Nanobody variants against acyl-coenzyme A thioesterase 13

The target is acyl-coenzyme A thioesterase 13 from Rosoideae, possibly a single domain of the protein. The site is a surface of strands and adjoining loops that mixes hydrophobic side chains with histidines, glutamates and lysines.

Target sequence: MEDKKLQKSKKWLDDLSKGAEGIHELEALTVAGLQVIHAHKGFFLCHFIVPSHLSDQDGNWHVGAIATIVDDVGAATVYSAVGDVKSVDFTISYYSRVKIKEEVELEAEIVGDMGKLICVVVKVTRKENGQLVALGKQWMAPFSIKTHQSPVTSRL

Starting nanobody (VHH): DVQLVESGGGLVQAGGSLRLSCAASGFTISKYRVYWGRQAPGKGREWVSGISPKTDSPYYASSVKGRFTISRDNAKNTLYLQMNNLKPEDTALYYCATLISDNILEGNTRRYWGQGTQVTVSS

Computed backbone of the complex, before any changes:
């Protein structure tokens, strides 16, 4: 049975990928067109064709856009397992350039779970040949967030 | 050497069934994500179905869900695709594939594809 955290993280990524109006347009443009191919607790597989609006001056996928989509997919992956999280550390390494209109695969998997600290790795590879484009690593901490407006005394 | 060899393709009438096999060598099929893709004439490659290594959870493209069943035999290092209720639009070259990473520090990744097996569905 699919659990509620997984459903929520899939829906969140799907909504961002559709570029829903009313969401911060610049942030949504970075992930517009992202396709979630498969997801389960602690794992996301996505496909992405680099759109022209994410081009740098050389016709390559802008490195800031890569970092953003890696962060979003990584966060969705951790959320699917443990719910609300905050980033503790984010590292991205760039291995090769990708031109606009090329297709990549993003595969995210939790690789470390130490109870209070979760590590996710996001591999970005060319769909054609599997060449590594970027590798993101995030350490995230789960936490509880009140979902309604609470009196100030519920904060620290 | 990583090698993927597909078999079981052929000509079948619409509504028929085929079972594809993918014999893997040079890596352990249960350790990596392994999947089927296809390429129809005049179209790009599309994914069809895969199996996640940790959960053994299958996934399917919407166009084949309910008609195709993916499975694997870890002891034989072989991936299967059972295709039922075949339609002319399923006509394609079918591949199995995997993504292998060697060493994180070296950043070496390779996607391996088999040569494929042709499936042709006649009206």
């Amino acid at each position: 049975m699919e659990d509620k955290k997984l459903q929520k993280s899939k829906k969140w990524l799907d909504d961002l990928s559709k570029g829903a109006e009313g969401i911060h347009e610049l942030e949504a443009l970075t992930v517009a067109g992202l396709q979630v191919i498969h997801a389960h607790k602690g794992f996301f597989l996505c496909h992405f064709i680099v759109p022209s609006h994410l081009s740098d001056q050389d016709g390559n996928w802008h490195v800031g856009a890569i970092a953003t989509i890696v962060d979003d997919v990584g966060a969705a992956t951790v959320y699917s397992a443990v719910g609300d999280v905050k980033s503790v550390d984010f590292t991205i390494s760039y291995y090769s350039r990708v031109k606009i209109k090329e297709e990549v695969e993003l595969e995210a998997e939790i690789v470390g779970d130490m109870g209070k600290l979760i590590c996710v790795v996001v591999k970005v590879t060319r769909k054609e040949n599997g060449q590594l484009v970027a590798l993101g690593k995030q350490w995230m901490a789960p936490f509880s967030i009140k979902t309604h407006q609470s009196p100030v005394t519920s904060r620290l | 050497d990583v090698q993927l060899v597909e078999s079981g393709g052929g000509l079948v009438q619409a509504g028929g069934s085929l079972r594809l096999s993918c014999a893997a060598s040079g890596f352990t099929i249960s350790k990596y994500r392994v999947y089927w893709g296809r390429q129809a004439p005049g179209k790009g490659r599309e994914w069809v179905s895969g199996i996640s290594p940790k959960t053994d959870s299958p996934y399917y493209a919407s166009s084949v869900k309910g008609r195709f069943t993916i499975s694997r035999d870890n002891a034989k290092n072989t991936l299967y695709l059972q295709m039922n209720n075949l339609k002319p639009e399923d006509t394609a070259l079918y591949y199995c594939a995997t993504l292998i990473s060697d060493n994180i520090l070296e950043g070496n990744t390779r996607r391996y594809w088999g040569q494929g097996t042709q499936v042709t569905v006649s009206s």

Numbering runs sequentially along each chain and follows no antibody scheme. Every structure and binding outcome here is computed, and none is measured.

In the starting model, binder R33 in CDR1 and K54 in CDR2 pair with a row of target glutamates, E105, E107 and E109. Binder Y59 lies against target I37, H38 and L45, while CDR3 reaches target K123 and the loop from K127 to L132. Each round mutates the reference, the best design so far, and is compared with it.

Round 1. Y32V/G107I is predicted to be strongly deleterious, and the start remains the reference. Binder Y32 in CDR1 has no stable target contact, and G107 in CDR3 only grazes target Y95 and L132. The mutant cannot be placed reliably on the target. These sparse contacts do not explain the loss, and neither mutation can be singled out.

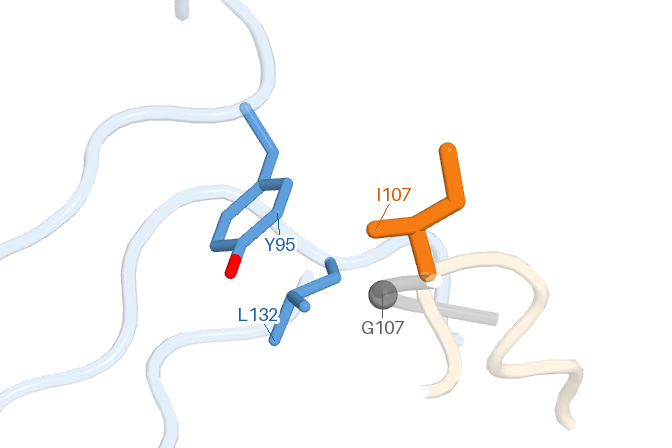
G107I beside target Y95 and L132, with the old side chain in gray, the new one in orange and target residues in blue. In every panel, a dashed line is a polar contact in that particular model; only those that persist from model to model count as bonds in the text.

Round 2. S52Y/S57D is expected to hurt badly and is dropped. Both CDR2 serines sit at the edge of contact, S52 near target H38, H40 and F43, and S57 near H38. No dependable complex emerges for the mutant. A tyrosine ring may fit poorly here, or the aspartate may be costly to shield from water.

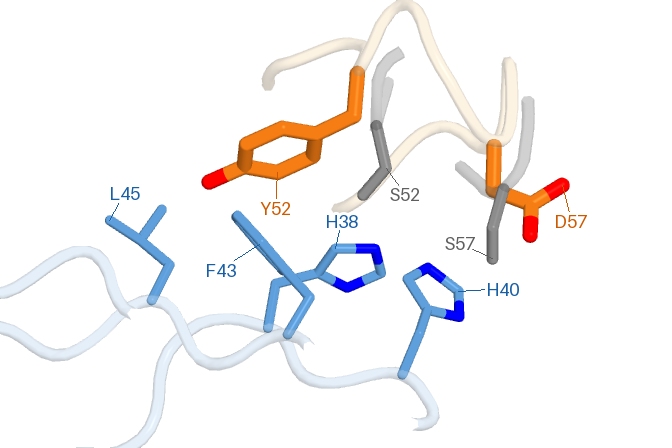
S52Y/S57D with target H38, H40, F43 and L45.

Round 3. Predicted affinity is far lower for S52Y/T55V, so the reference stands. Binder T55 rests against target H40, and valine keeps its branched shape but removes the hydroxyl. The binding geometry is again uncertain. S52Y is shared with round 2, which makes it a suspect, although neither round tests it alone.

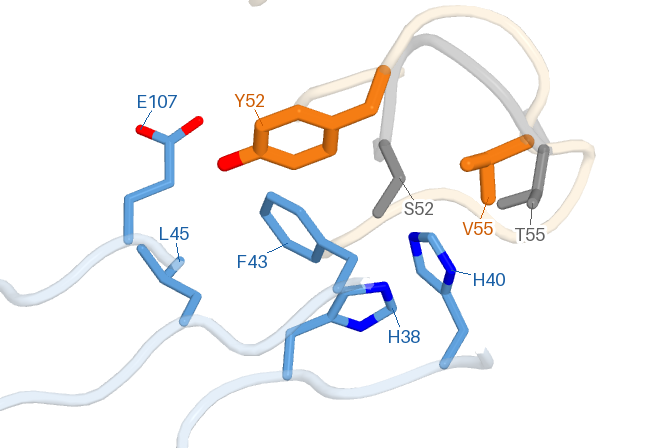
S52Y/T55V with target H38, H40, F43, L45 and E107.

Round 4. S57M/L99Y/I104L is expected to be a much weaker binder and is set aside. In the reference, binder S57 skims target H38, while CDR3 residues L99 and I104 lie against target G130 and L135, respectively. Two side chains grow and the third changes its branching. Without a trustworthy model of the complex, the cause stays open.

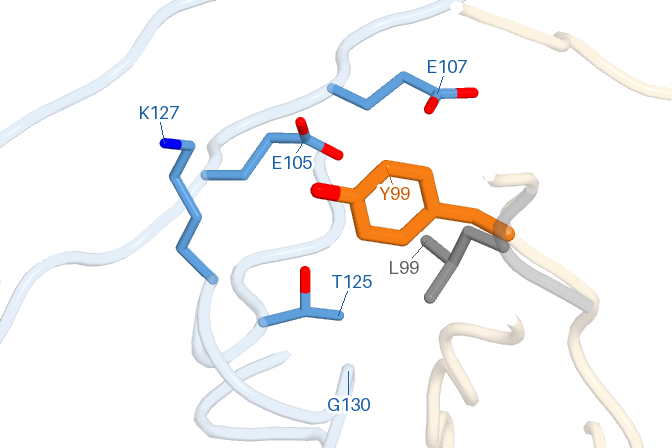
L99Y laid onto the earlier design's pose, with target E105, E107, T125, K127 and G130.

Round 5. N103S/G107V is predicted to be beneficial and becomes the reference. In CDR3, S103 makes a backbone hydrogen bond to target K123, where N103 has no lasting contact. V107 settles against target Y95 and L132, which glycine hardly reaches. Binder I104 gains packing with target E107 and V121 and a backbone hydrogen bond to K123, while binder L99 loosens from target G130 and T109 loses its bond to the target L132 backbone. Covering a hydrophobic patch and engaging the lysine plausibly outweigh those losses. The similar isoleucine in round 1 may have been too large, or undone by Y32V.

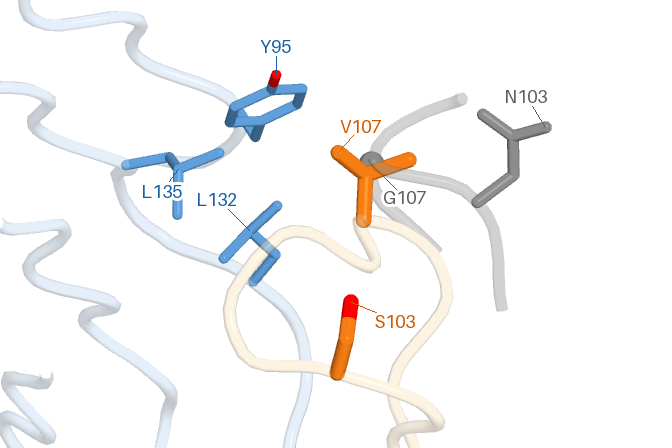
N103S/G107V with target Y95, L132 and L135.

Round 6. L99N/R111D is predicted to be severely damaging and is not kept. Binder R111 in CDR3 forms a salt bridge with target E105, hydrogen-bonds to T125 and the backbones of R126, K127 and N129, and lies along that loop. Binder L99 is only in marginal contact. The mutant has no reliable placement, probably because aspartate lacks arginine's reach and would repel target E105, though L99N may contribute.

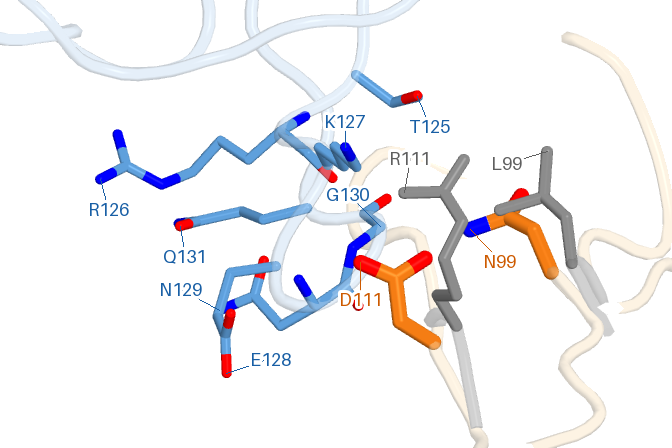
L99N/R111D laid onto the earlier design's pose, with target T125 through Q131.

Round 7. Y35G/Y59F/R110Y is expected to hurt greatly, leaving the reference unchanged. Binder Y59 covers target I37, H38 and L45, R110 brushes target N129 and G130, and Y35 has no persistent contact. The prediction settles on no clear complex. Phenylalanine keeps the ring at 59, whereas glycine at 35 could weaken the nanobody's own packing, but the three effects cannot be separated.

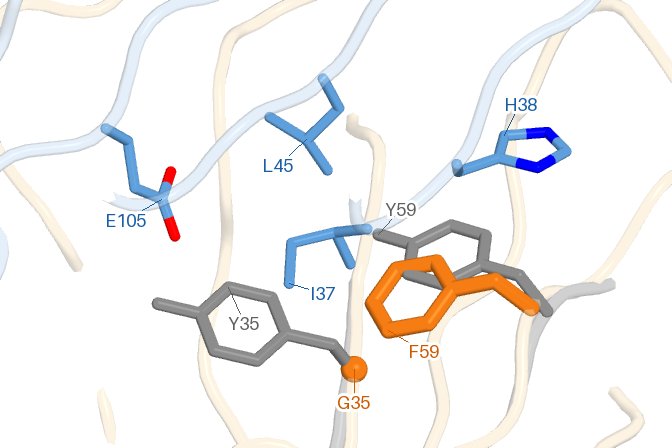
Y35G/Y59F laid onto the earlier design's pose, with target I37, H38, L45 and E105.

Round 8. L99R/E106D/R110Y has far lower predicted affinity and is discarded. Binder L99 and R110 lightly touch the target around G130, and binder E106 bonds to target K123 through its backbone, which aspartate could also do. These contacts offer no clear explanation, and the mutant's position is too uncertain to supply one.

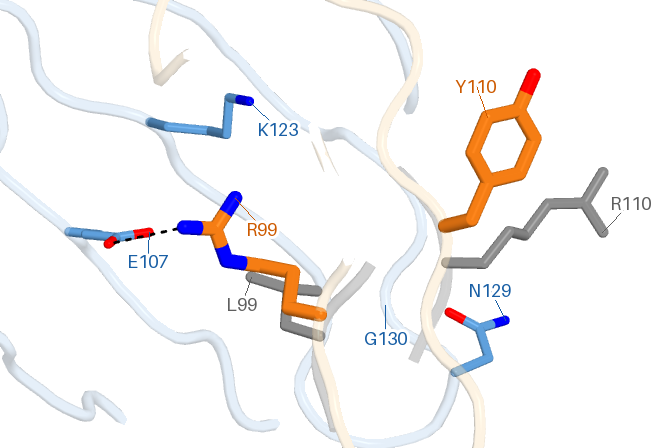
L99R/R110Y with target E107, K123, N129 and G130.

Round 9. D56P/L99Y/I104M is expected to be a stronger binder and is carried forward. Binder P56 meets target H40, where D56 has no stable contact, and Y99 leans on target T125. M104 keeps the backbone bond to target K123 and the packing with E107 and V121, and trades packing against K123 for A108, E109 and V111. Binder K54 adds a salt bridge to target E107, and T55 now contacts target H38 and F43. Flexible methionine may follow the strand surface better, and proline may steady CDR2, but the gain belongs to the set.

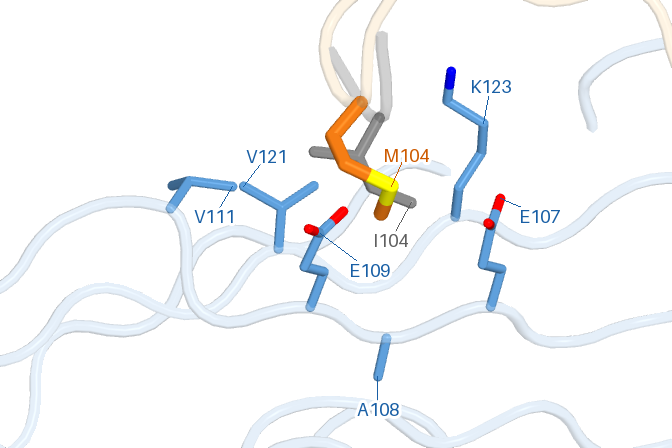
I104M with target E107, A108, E109, V111, V121 and K123.

Round 10. Y99L/R110T is expected to help and gives the new reference. The restored binder L99 lies against target G130, replacing tyrosine's contact with T125. T110, like the arginine before it, only skirts target N129 and G130. In CDR2, T55 and the backbone of S57 gain hydrogen bonds to target H38. The local contacts explain little, though the result suggests that round 9 did not depend on Y99.

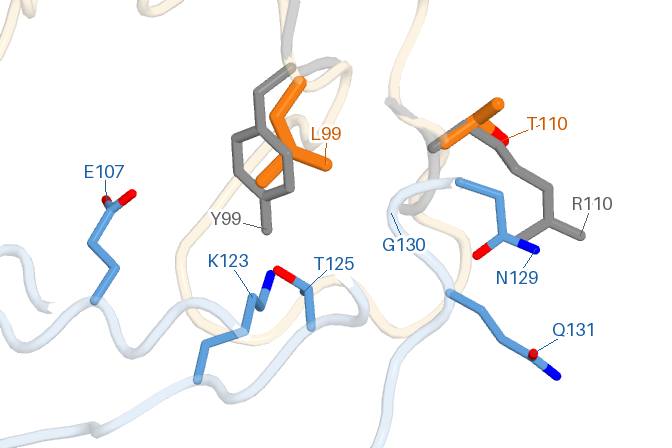
Y99L/R110T with target E107, K123, T125, N129, G130 and Q131.

Round 11. Y59L/S101G is predicted to be highly deleterious and is dropped. Leucine removes the aromatic face that binder Y59 presents to target I37, H38 and L45. Glycine removes the hydroxyl linking binder S101 to target K123 and may loosen CDR3. Either change could explain why no convincing complex is found.

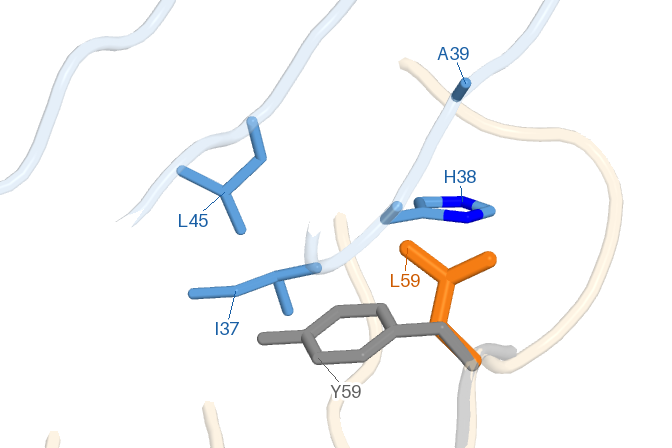
Y59L laid onto the earlier design's pose, with target I37, H38, A39 and L45.

Round 12. R33N/P56L is expected to bind far more weakly, and the reference holds. Binder R33 lies across target L45 and pairs with E105, while P56 sits against target H40. The mutant's orientation is unresolved. Short, neutral asparagine cannot make the salt bridge, and leucine gives up proline's backbone restraint, so both may matter.

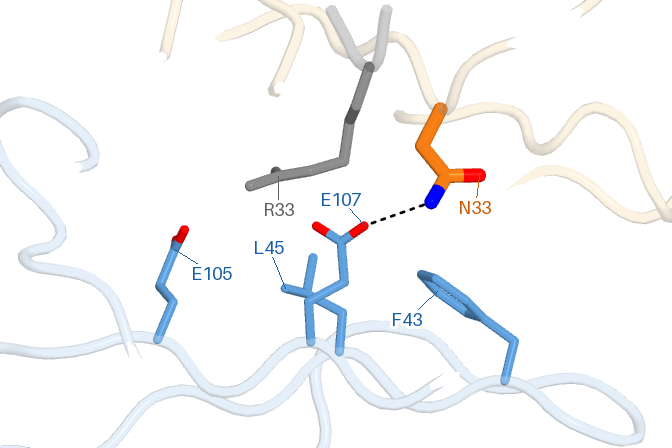
R33N with target F43, L45, E105 and E107.

Round 13. Predicted affinity is much lower with S57N/Y59R, which is not retained. Binder S57 bonds to target H38 through its backbone, a contact asparagine could in principle keep. Arginine at 59 replaces a ring with a charged chain beside hydrophobic target I37 and L45. That seems the likelier problem, but there is no reliable complex to confirm it.

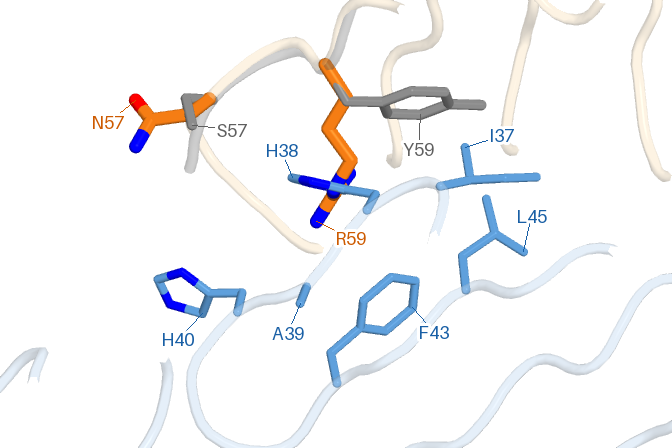
S57N/Y59R laid onto the earlier design's pose, with target I37, H38, A39, H40, F43 and L45.

Round 14. R33M/P56V is predicted to be very damaging and is set aside. Methionine might mimic binder R33 against target L45 but cannot pair with E105, and valine replaces the proline next to target H40. The mutant finds no well-defined position. As in round 12, charge and proline disappear together, so their contributions remain entangled.

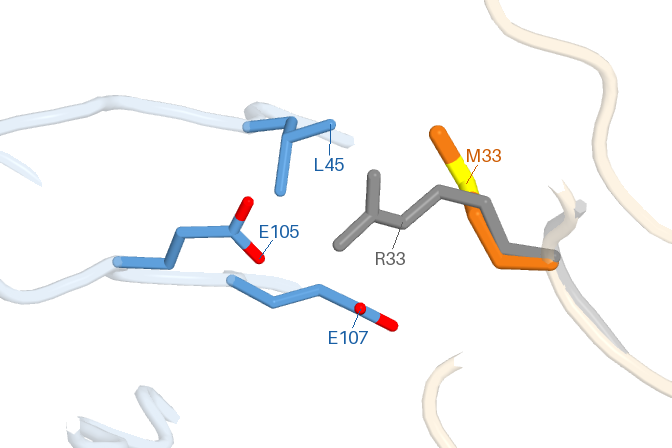
R33M laid onto the earlier design's pose, with target L45, E105 and E107.

Round 15. L99F/L105Y is expected to hurt substantially, so both CDR3 leucines stay. Binder L99 contacts target G130 and L105 contacts target V121, while the mutant yields no dependable arrangement. A ring at 99 is accommodated in round 9, which points tentatively to the larger, more polar tyrosine at 105.

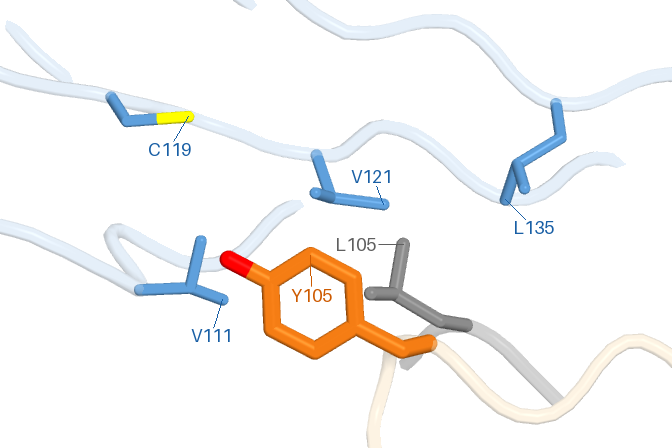
L105Y with target V111, C119, V121 and L135.

Round 16. K54Y/P56N is expected to be a much weaker binder and is not kept. Binder Y54 still lies against target F43 and E109, but a hydrogen bond to E109 replaces lysine's salt bridges with E107 and E109. N56 loses the contact with target H40, and binder T55 lets go of target H38 and F43. Lost charge pairing and a less settled CDR2 are both plausible causes.

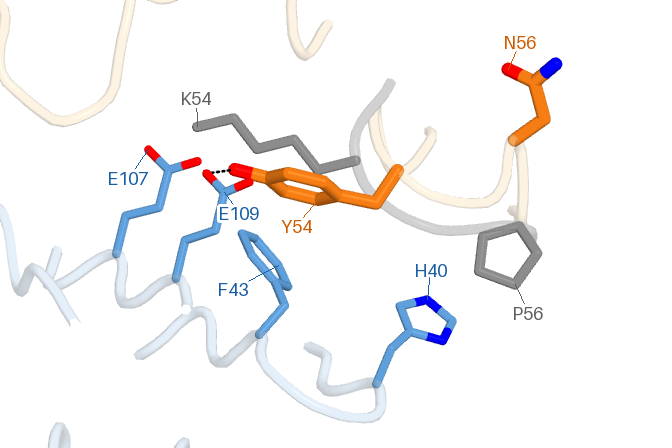
K54Y/P56N with target H40, F43, E107 and E109.

Round 17. Predicted affinity is lower for S52I/K54N/E106D, and the reference is unchanged. Binder I52 gains packing with target H38 and F43, and D106 preserves the backbone bond to target K123. N54 keeps none of lysine's contacts, and binder T55 again loses target H38 and F43. The new packing apparently fails to offset these losses. The penalty is smaller than in round 16, hinting that the missing charge is only part of that result.

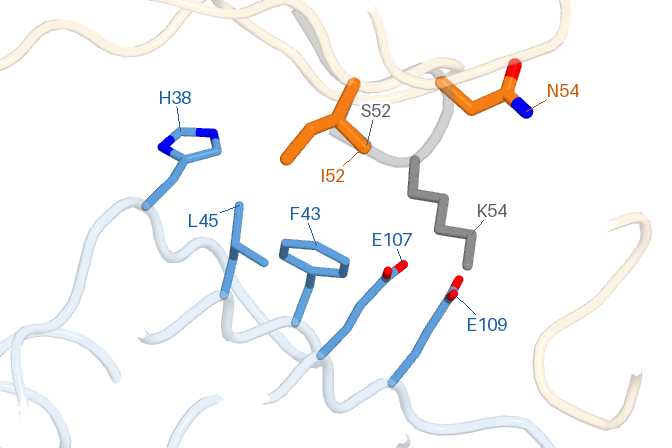
S52I/K54N with target H38, F43, L45, E107 and E109.

Round 18. S101P/R111K is predicted to be strongly deleterious and is discarded. Proline removes the binder hydroxyl that bonds to target K123 and constrains the backbone. Lysine keeps a positive charge for target E105 but lacks the branched guanidinium suited to bonding with T125 and the nearby backbone. No reliable complex results. Charge alone may be insufficient at 111, although the proline could also account for the loss.

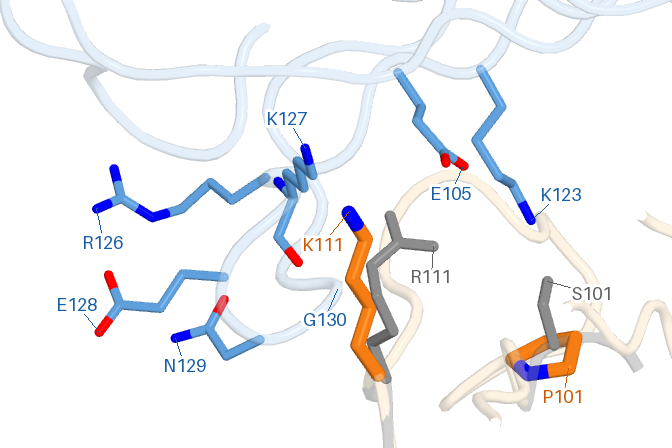
S101P/R111K laid onto the earlier design's pose, with target E105, K123 and R126 through G130.

The best design in the series is the reference from round 10. It differs from the start by D56P/N103S/I104M/G107V/R110T, its predicted affinity is far higher, and its interface is modelled with confidence.

Final nanobody: DVQLVESGGGLVQAGGSLRLSCAASGFTISKYRVYWGRQAPGKGREWVSGISPKTPSPYYASSVKGRFTISRDNAKNTLYLQMNNLKPEDTALYYCATLISDSMLEVNTTRYWGQGTQVTVSS

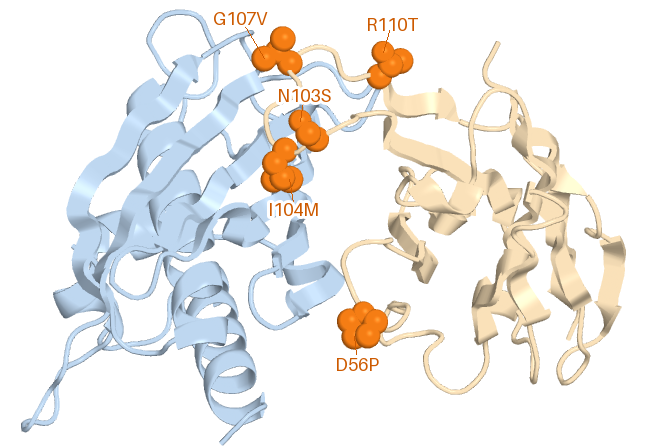
The whole final complex, with the target in pale blue, the binder in pale orange and side chains that differ from the start as orange spheres.

Against this target, the predictions favor long, positively charged side chains facing the glutamate row: binder R33 and R111 for target E105, and binder K54 for target E107 and E109. Arginine at 111 also hydrogen-bonds along the target segment from T125 to N129. Target K123 is best met by a CDR3 that offers the S101 hydroxyl and the backbones of residues 103, 104 and 106.

Around these polar contacts, the models favor an aromatic Y59 over target I37, H38 and L45, and compact T55 and P56 beside the target histidines. In CDR3 they favor nonaromatic hydrophobic side chains: M104 and L105 at target V121, V107 at target Y95 and L132, and L99 at target G130. They disfavor variants that remove the positive charges at binder 33, 54 or 111, replace P56, Y59 or S101, or put tyrosine at 52 or 105. Every round changes several residues, so each preference is an inference from combined mutations and modelled contacts.